# Redesigning an antibody Fv against a crustacean hexosyltransferase

The target is a crustacean hexosyltransferase, possibly just one domain of it: MEVRVLCWVMTQPKNHESKARHIKATWGRRCNILLFMSSVNDSSLPAIALPVGEGREHLWEKTREAFRYIYQRHFQDADWFFKADDDT

The starting antibody Fv is: VH: QVQLQQSGPGLVKPSQTLSLTCGISGDSVSKINVYWNWLRQSPSRGLEWLGRTLYFDSFDNDYAVSMKSRITINPDTSRNQFSLQLNSVTPEDTAVYYCARVSFSKIRGRRTRDVVWGRGTLVTVSS VL: QSVLTQPPSASGTPGQRVTISCSGSSSNIGRYFVNWYQQVPGKPPKLLIYYNNNRSSGVSDRFSGSKSGTSASLAISGLQSEDEADYYCEARDAGYGRGVFGGGTKLTVL

The two are predicted to dock like this:
């Protein structure tokens, strides 16, 4: 049977139209569910506004909040959960 | 064995708030990997999921889009229960209301799902 | 927006195989797992099939689920009189949220 994959991609608002959009158009198409983790919502990606600021000093907190969001909202939607950065 | 005991009034007047409670025995409302759900069923609309609460570090609520403006689900760890409040009801909210425990785990490498239902509570909305 | 469509009724004779369809869209069945529930009159629904094709605990192997594209199917083999019930499919929908149910199919065993 098909294995369902959720891909969650760490990104930031300045990268939405460049790096995130590129991922969506390329390898992101292989994900059954593709979510971009950001600080600003963008329904077209989609990008999820997490309650953390951008920047290196917030990276660990942002990763934790992304994991919490996925666990709370999407844990029942996929078999595998793949984390990536927007420069992969 | 987990059991759910529903309670609440069976008659509510239009524009008022519908309030129901689901008591839990054999489990904790703060159990991880468990969704505590409210649903309803009527002849005209069939089965509808209303919302759920879930514990992960803290309680997180998720509601049906159609209900978001009127619904609140409140977990209560001290009484080991969770409640439904639906504001501004109309006769279209007349239904049998169910609470349900949805649990999930990974057993032998496979994801599992189990559901325990309350017995249901008929709520009639009329003047 | 999206509604899961089931035939309102289905029938069969004891021993036959019956299938119940559930038609959706790319925003629900095309993206998310399908679950199936059995409801005997006067009782709450009971989980039958979860995550497209897994049988719930205590459910006979006469019940099976499948999914293709934006449609799902529940099959009941070796039909028995106690299979007479209402059957519902359910999936998450990207727009409407979790727990979008089909309208139900009343199965009659002739």
């Amino acid at each position: 049977m098909e294995v369902r994959v959720l891909c969650w991609v760490m990104t930031q608002p300045k990268n939405h139209e460049s790096k995130a959009r590129h991922i969506k158009a390329t390898w992101g198409r292989r994900c059954n569910i593709l979510l971009f983790m950001s600080s600003v919502n963008d329904s077209s990606l989609p990008a999820i506004a997490l309650p953390v600021g951008e920047g290196r000093e917030h990276l660990w907190e942002k990763t934790r909040e992304a994991f919490r969001y996925i666990y709370q909202r999407h844990f029942q939607d996929a078999d595998w959960f793949f984390k990536a950065d927007d420069d992969t | 064995q987990v059991q759910l005991q529903q309670s609440g009034p069976g008659l509510v007047k239009p524009s008022q708030t519908l309030s129901l409670t689901c008591g839990i025995s054999g489990d904790s409302v703060s159990k991880i990997n468990v969704y505590w759900n409210w649903l309803r069923q009527s002849p005209s609309r069939g089965l509808e999921w209303l919302g759920r609460t879930l514990y992960f570090d803290s309680f997180d609520n998720d509601y049906a889009v159609s209900m978001k403006s009127r619904i609140t689900i409140n977990p209560d760890t001290s009484r080991n229960q969770f409640s439904l409040q639906l504001n501004s009801v109309t006769p279209e909210d007349t239904a049998v209301y169910y609470c349900a425990r949805v649990s999930f785990s990974k057993i032998r490498g496979r994801r599992t799902r189990d559901v325990v239902w309350g017995r249901g509570t008929l709520v009639t909305v009329s003047s | 927006q999206s509604v899961l469509t089931q035939p309102p009724s289905a029938s069969g004779t004891p021993g036959q195989r019956v299938t119940i369809s559930c038609s959706g869209s790319s925003s629900n069945i095309g993206r998310y797992f399908v679950n199936w529930y059995q409801q005997v009159p006067g009782k709450p629904p009971k989980l039958l099939i979860y995550y497209n094709n897994n049988r719930s605990s205590g459910v006979s192997d006469r019940f099976s689920g499948s999914k293709s594209g934006t449609s799902a199917s529940l099959a009941i083999s070796g039909l028995q009189s106690e299979d007479e019930a209402d059957y519902y499919c359910e999936a998450r929908d990207a727009g409407y949220g979790r727990g979008v149910f089909g309208g139900g199919t009343k199965l009659t065993v002739l």

The site centres on a helical stretch of the target from Arg68 to Asp77, with Arg4 and Ile33 on strands alongside. Heavy CDR2 brings aspartates up to Arg68 and Arg73, heavy CDR3 covers Phe75 and Gln76, and light CDR1 lies over Arg4, Ile33 and Asp77.

Numbering is sequential along each chain. Binder residues are marked heavy or light, and unmarked ones are the target's. Every structure and outcome here is computed, not measured. Each step starts from the template, the best design so far.

## Step 1: light 98

With light arginine 98 to glutamine, the binder is expected to bind more tightly. The arginine hydrogen-bonds to the Arg73 backbone, whereas the glutamine has no lasting target contact. The pose shifts, with heavy Tyr35 taking over from heavy Arg52 at the Gln72 backbone. Removing positive charge near Arg73 may be what helps. This becomes the template.

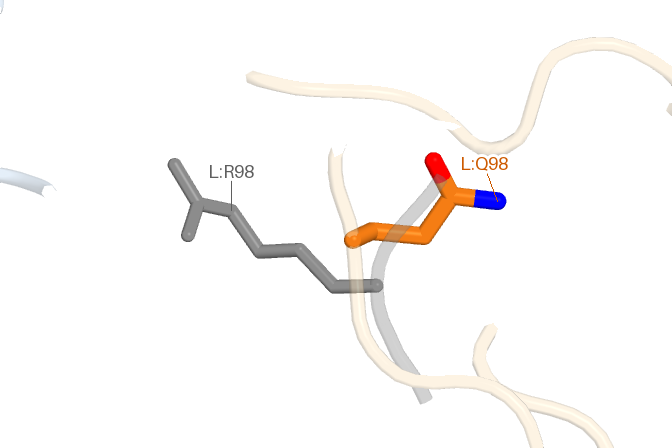
Light arginine 98 to glutamine, with the old binder laid onto the new pose, the old side chain gray and the new orange; target residues, otherwise blue, are too distant to draw. In every panel, a dashed line is a polar contact in that particular model; a bond that most other predictions lack is treated as absent in the text.

## Step 2: heavy 56, light 31

Following heavy phenylalanine 56 to lysine and light arginine 31 to glutamine, predicted binding is weaker. The ring lies against Arg68, Tyr71 and Gln72, but the lysine keeps only Tyr71. Light 31 retains its backbone hydrogen bond to Arg4, so I suspect the exchange of a ring for a positive charge beside Arg68. The template stays.

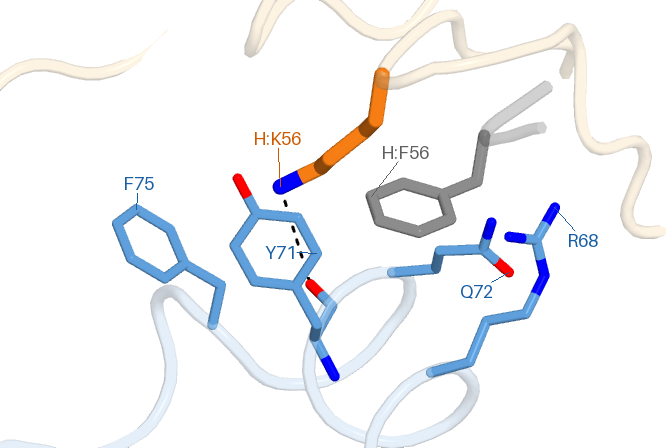
Heavy phenylalanine 56 to lysine, with Arg68, Tyr71, Gln72 and Phe75.

## Step 3: heavy 60, light 33

The variant with heavy aspartate 60 to tyrosine and light phenylalanine 33 to alanine has far lower predicted affinity and is dropped. In the template, the aspartate forms salt bridges with Arg68 and Arg73, and the phenylalanine rests on Arg4. Either loss could matter, but the variant cannot be placed reliably enough to read its contacts.

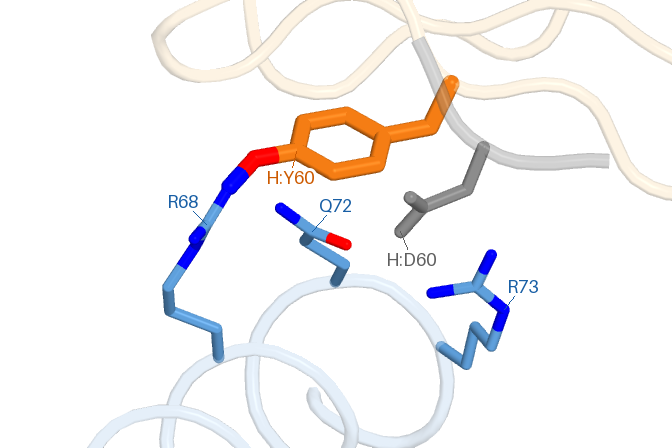
Heavy aspartate 60 to tyrosine, with Arg68, Gln72 and Arg73.

## Step 4: heavy 57, light 51

Owing to heavy aspartate 57 to serine and light tyrosine 51 to arginine, the modelled complex weakens greatly. The serine reduces a salt bridge with Arg68 to a hydrogen bond. Where the tyrosine grazes Gln76, the arginine bonds to its backbone and pairs with Asp79, but heavy Lys106 leaves Phe75 and heavy Asp60 leaves Arg73. The new contacts apparently cannot repay these losses, and neither replacement is kept.

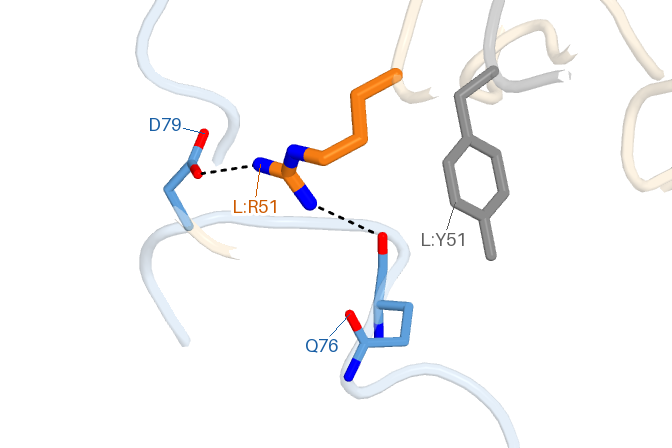
Light tyrosine 51 to arginine, with Gln76 and Asp79.

## Step 5: heavy 33 and 55

With heavy asparagine 33 to leucine and heavy tyrosine 55 to histidine, the binder is expected to bind less tightly. The leucine sits against Tyr71, which the asparagine only brushes, and heavy 55 stays at the fringe of Gln72. These contacts do not explain the decline. The template stands.

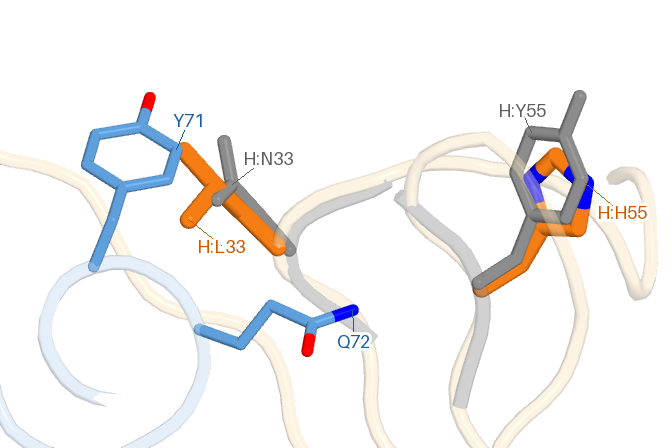
Heavy asparagine 33 to leucine and heavy tyrosine 55 to histidine, with Tyr71 and Gln72.

## Step 6: heavy 52, light 33

Following heavy arginine 52 to lysine and light phenylalanine 33 to asparagine, predicted binding is much weaker. Heavy 52 exchanges a like-charge approach to Arg73 for a hydrogen bond to the Gln72 backbone, and light 33 now hydrogen-bonds to Arg4 instead of packing against it. The pose shifts, and heavy Tyr35 and heavy Phe56 lose their contacts with Gln72. Lost packing may outweigh the polar gains. Both are discarded.

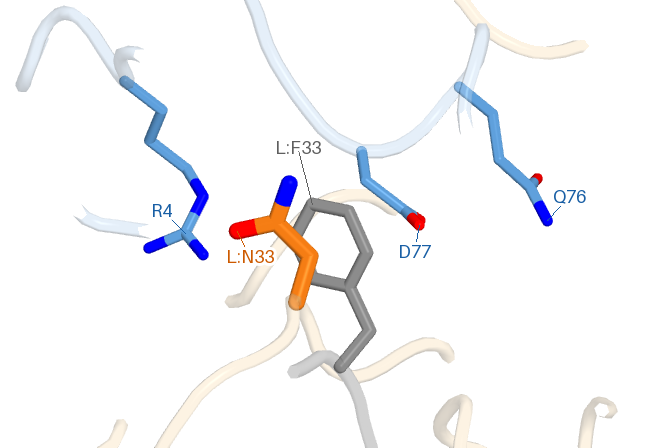
Light phenylalanine 33 to asparagine, with Arg4, Gln76 and Asp77.

## Step 7: heavy 35, light 32

The variant with heavy tyrosine 35 to phenylalanine and light tyrosine 32 to isoleucine falls far below the template in computed affinity. Without its hydroxyl, heavy 35 loses the Gln72 backbone and lies against Phe75. The isoleucine keeps Ile33 and Asp77 but not His74. In the shifted pose, heavy Asp60 also parts from Arg68, so the blame is hard to assign. Neither goes forward.

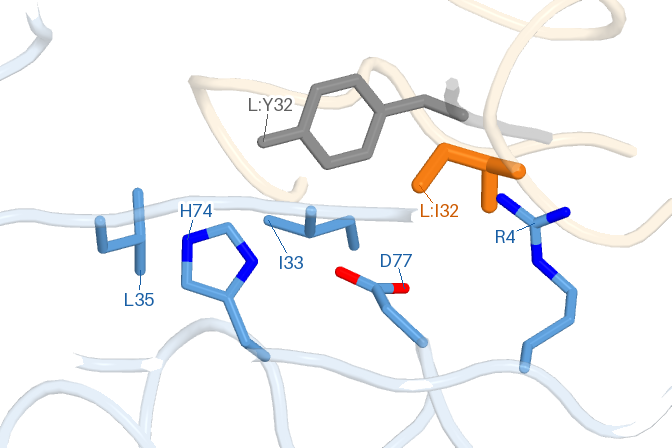
Light tyrosine 32 to isoleucine, with Arg4, Ile33, Leu35, His74 and Asp77.

## Step 8: heavy 54 and 56

Owing to heavy leucine 54 to glutamine and heavy phenylalanine 56 to valine, the modelled complex weakens sharply. The leucine covers Gln72 and Arg73, whereas the glutamine hardly reaches Gln72. The valine keeps Tyr71 but gives up Arg68 and Gln72, and the pose moves. Broad nonpolar side chains probably seat this loop on the helix, and the template retains them.

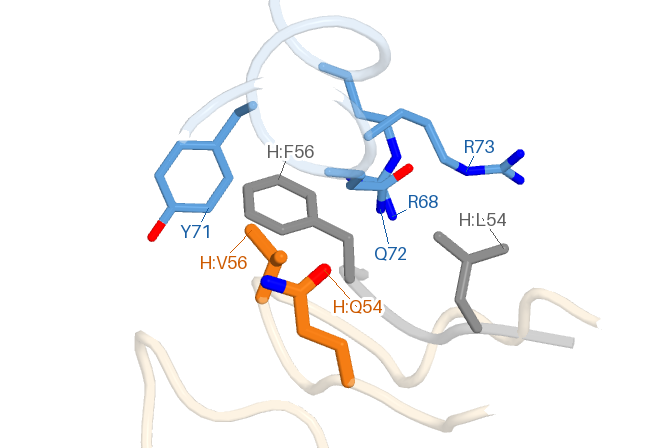
Heavy leucine 54 to glutamine and heavy phenylalanine 56 to valine, with Arg68, Tyr71, Gln72 and Arg73.

## Step 9: heavy 33, light 97

With heavy asparagine 33 to histidine and light glycine 97 to leucine, the binder is expected to bind more tightly. The histidine turns a glancing contact with Tyr71 into a hydrogen bond. The leucine reaches Pro46 and Ile48, a hydrophobic patch the glycine leaves unused. Either could contribute, and both enter the template.

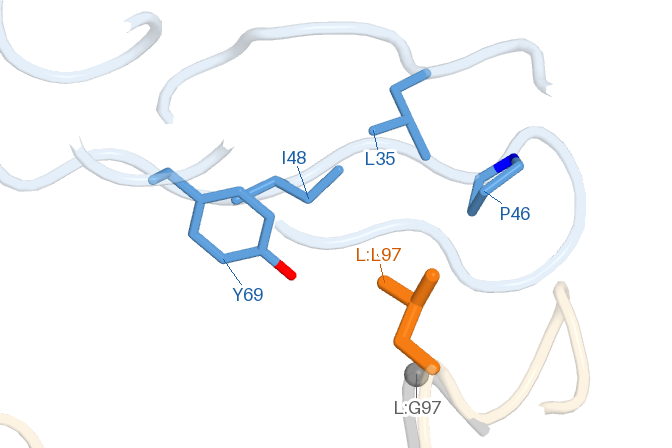
Light glycine 97 to leucine, with Leu35, Pro46, Ile48 and Tyr69.

## Step 10: heavy 104, light 31

Following heavy phenylalanine 104 to glycine and light arginine 31 to leucine, the binder is predicted to bind more weakly. Glycine gives up most of the ring's contact with Gln76 and may loosen the loop. That seems the likelier cost, since the light 31 backbone still bonds to Arg4. The template is unchanged.

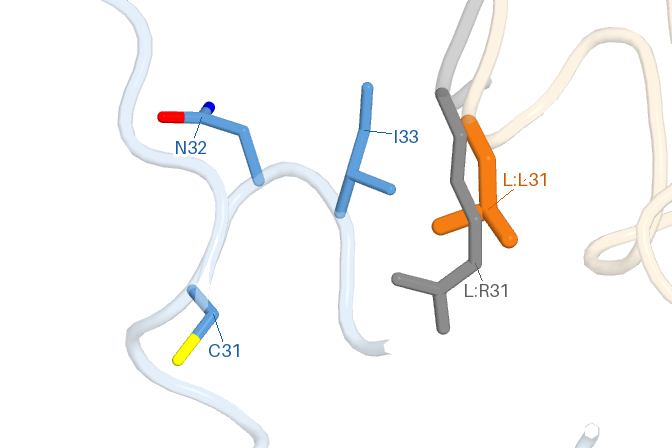
Light arginine 31 to leucine, with target Cys31, Asn32 and Ile33.

## Step 11: heavy 55, light 51

The variant with heavy tyrosine 55 to histidine and light tyrosine 51 to arginine has much lower predicted affinity and is dropped. Heavy 55 still only skims Gln72. As in step 4, the arginine bonds to the Gln76 backbone while heavy Lys106 loses Phe75. This suggests that it disturbs the already basic heavy CDR3, though neither replacement is tested alone.

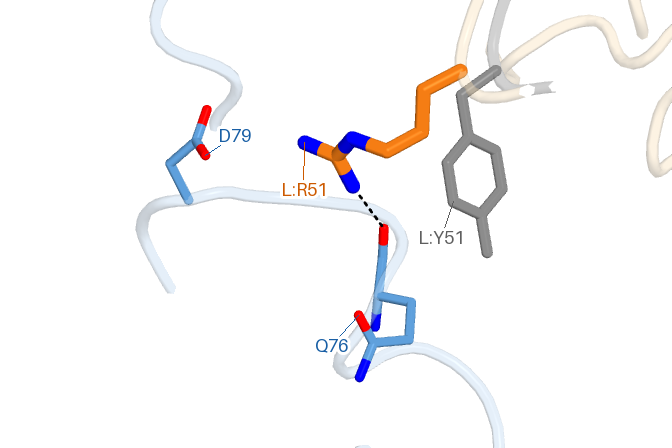
Light tyrosine 51 to arginine, beside Gln76 and Asp79.

## Step 12: light 92

After light arginine 92 to histidine, the modelled complex stays about as stable as before. The arginine hydrogen-bonds to His74 and the Arg73 backbone and forms a salt bridge with Asp77, while the histidine merely brushes His74. Perhaps those bonds only just repay the cost of taking arginine out of water. The template keeps arginine.

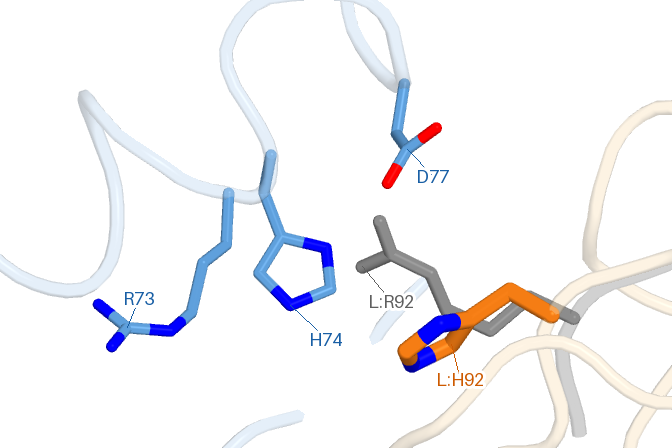
Light arginine 92 to histidine, with Arg73, His74 and Asp77.

## Step 13: heavy 58, light 31

With heavy serine 58 to arginine and light arginine 31 to threonine, tighter binding is expected. The serine has no steady partner, but the new arginine forms a salt bridge with Glu65 and, despite their like charges, lies along Arg68 with a backbone hydrogen bond to it. The threonine preserves the backbone bond to Arg4 and adds packing against Ile33. Together these gains seem to outweigh a lost bridge from heavy Asp60 to Arg73, and both replacements join the template.

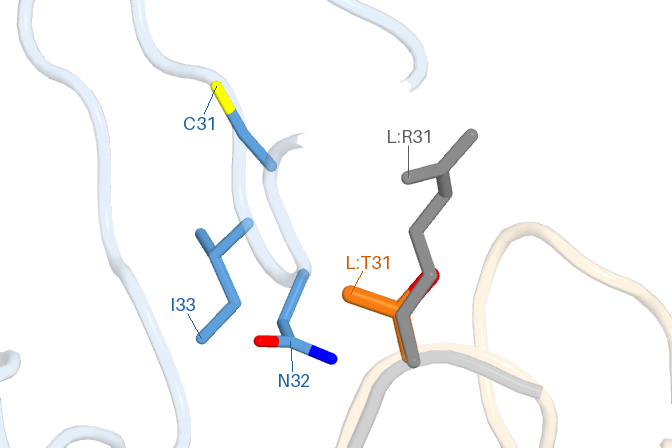
Light arginine 31 to threonine, with target Cys31, Asn32 and Ile33.

## Step 14: light 33 and 94

Following light phenylalanine 33 to tyrosine and light alanine 94 to serine, predicted binding is about as strong as before. Either ring rests on Arg4 and Asp77, and the serine sits more closely against Pro46 than the alanine does. These conservative replacements appear tolerated but are not adopted.

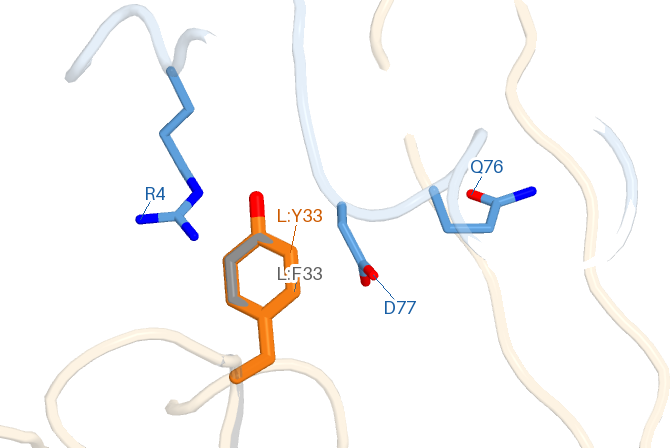
Light phenylalanine 33 to tyrosine, with Arg4, Gln76 and Asp77.

## Step 15: light 32 and 33

The variant with light tyrosine 32 to tryptophan and light phenylalanine 33 to tyrosine has lower computed affinity than the template. The tryptophan keeps Ile33 and His74, and the new tyrosine adds a hydrogen bond to Arg4, but both positions lose Asp77. Since light Tyr33 is tolerated in step 14, the bulky tryptophan is the likelier cause. Neither is kept.

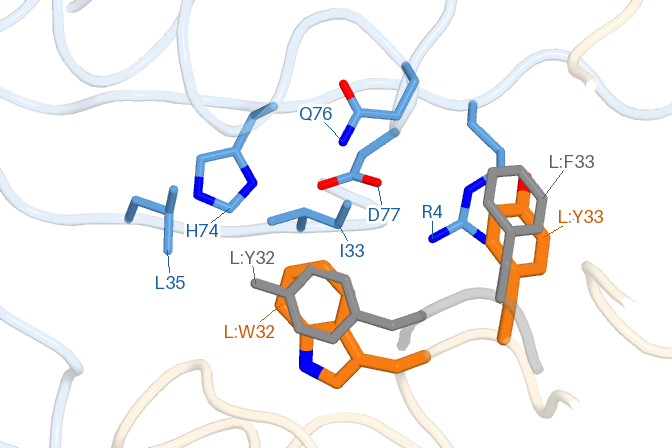
Light tyrosine 32 to tryptophan and light phenylalanine 33 to tyrosine, with Arg4, Ile33, His74 and Asp77.

## Step 16: heavy 35 and 104

After heavy tyrosine 35 to asparagine and heavy phenylalanine 104 to leucine, the modelled complex holds about as well as before. The asparagine loses the bond to the Gln72 backbone, while the leucine takes the ring's place against Gln76. That bond thus looks dispensable, which hints that light 32 matters more in step 7. The template stays.

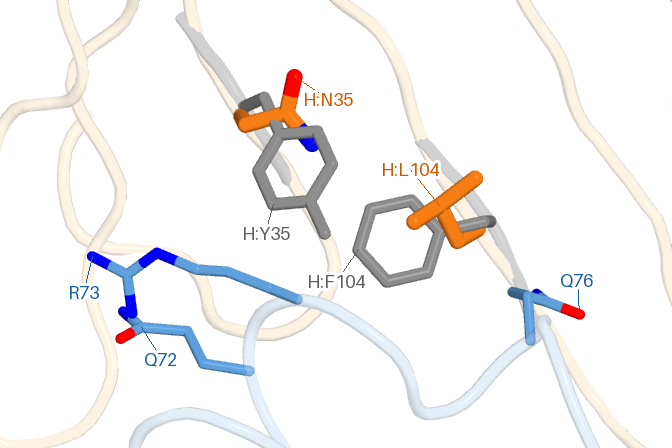
Heavy tyrosine 35 to asparagine and heavy phenylalanine 104 to leucine, with Gln72, Arg73 and Gln76.

## Step 17: heavy 111, light 32

Owing to heavy arginine 111 to glutamine and light tyrosine 32 to serine, the complex is predicted to weaken. The arginine holds the Gln76 backbone and pairs with Asp79, whereas the glutamine scarcely meets Gln76. The serine abandons Ile33, His74 and Asp77 and just grazes Arg4. Either loss could account for the decline, and both replacements are dropped.

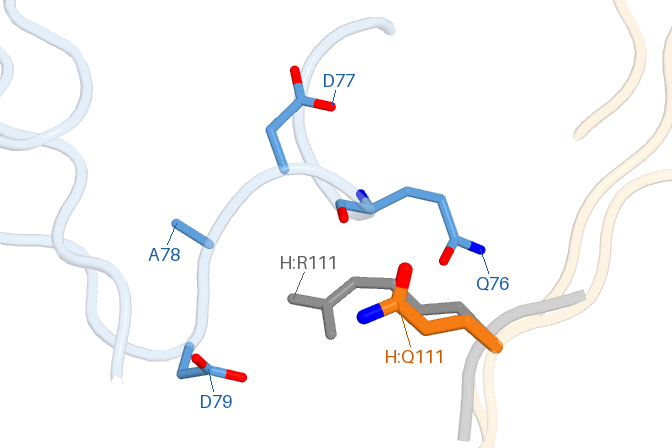
Heavy arginine 111 to glutamine, with Gln76, Asp77, Ala78 and Asp79.

## What the target wants

The best design is the template from step 13, predicted to bind far better than the start. It carries heavy His33, heavy Arg58, light Thr31, light Leu97 and light Gln98: VH: QVQLQQSGPGLVKPSQTLSLTCGISGDSVSKIHVYWNWLRQSPSRGLEWLGRTLYFDRFDNDYAVSMKSRITINPDTSRNQFSLQLNSVTPEDTAVYYCARVSFSKIRGRRTRDVVWGRGTLVTVSS VL: QSVLTQPPSASGTPGQRVTISCSGSSSNIGTYFVNWYQQVPGKPPKLLIYYNNNRSSGVSDRFSGSKSGTSASLAISGLQSEDEADYYCEARDAGYLQGVFGGGTKLTVL

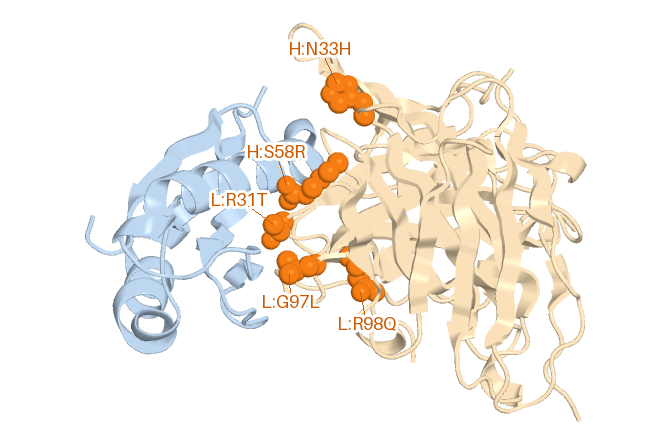
The final complex, target pale blue and binder pale orange, with side chains that differ from the start as orange spheres.

The predictions favor a heavy CDR2 that matches the helix in shape and charge: leucine at heavy 54, phenylalanine at heavy 56, and aspartates at heavy 57 and 60 facing Arg68, with framework heavy Asp62 facing Arg73. Around Phe75, Gln76 and Asp79, they favor a sizeable hydrophobic residue at heavy 104 and intact contacts from heavy Lys106 and heavy Arg111. Light 32 does best as tyrosine, and light 33 as phenylalanine or tyrosine.

The predicted gains come with neutral glutamine at light 98, histidine at heavy 33 bonding to Tyr71, leucine at light 97 covering Pro46 and Ile48, arginine at heavy 58 reaching Glu65, and threonine at light 31 against Ile33. Only the first is tested alone. The predictions argue against arginine at light 51, against replacing the rings at heavy 56, light 32 and light 33 with nonaromatic side chains, and against accepting a new polar bond at the price of existing packing.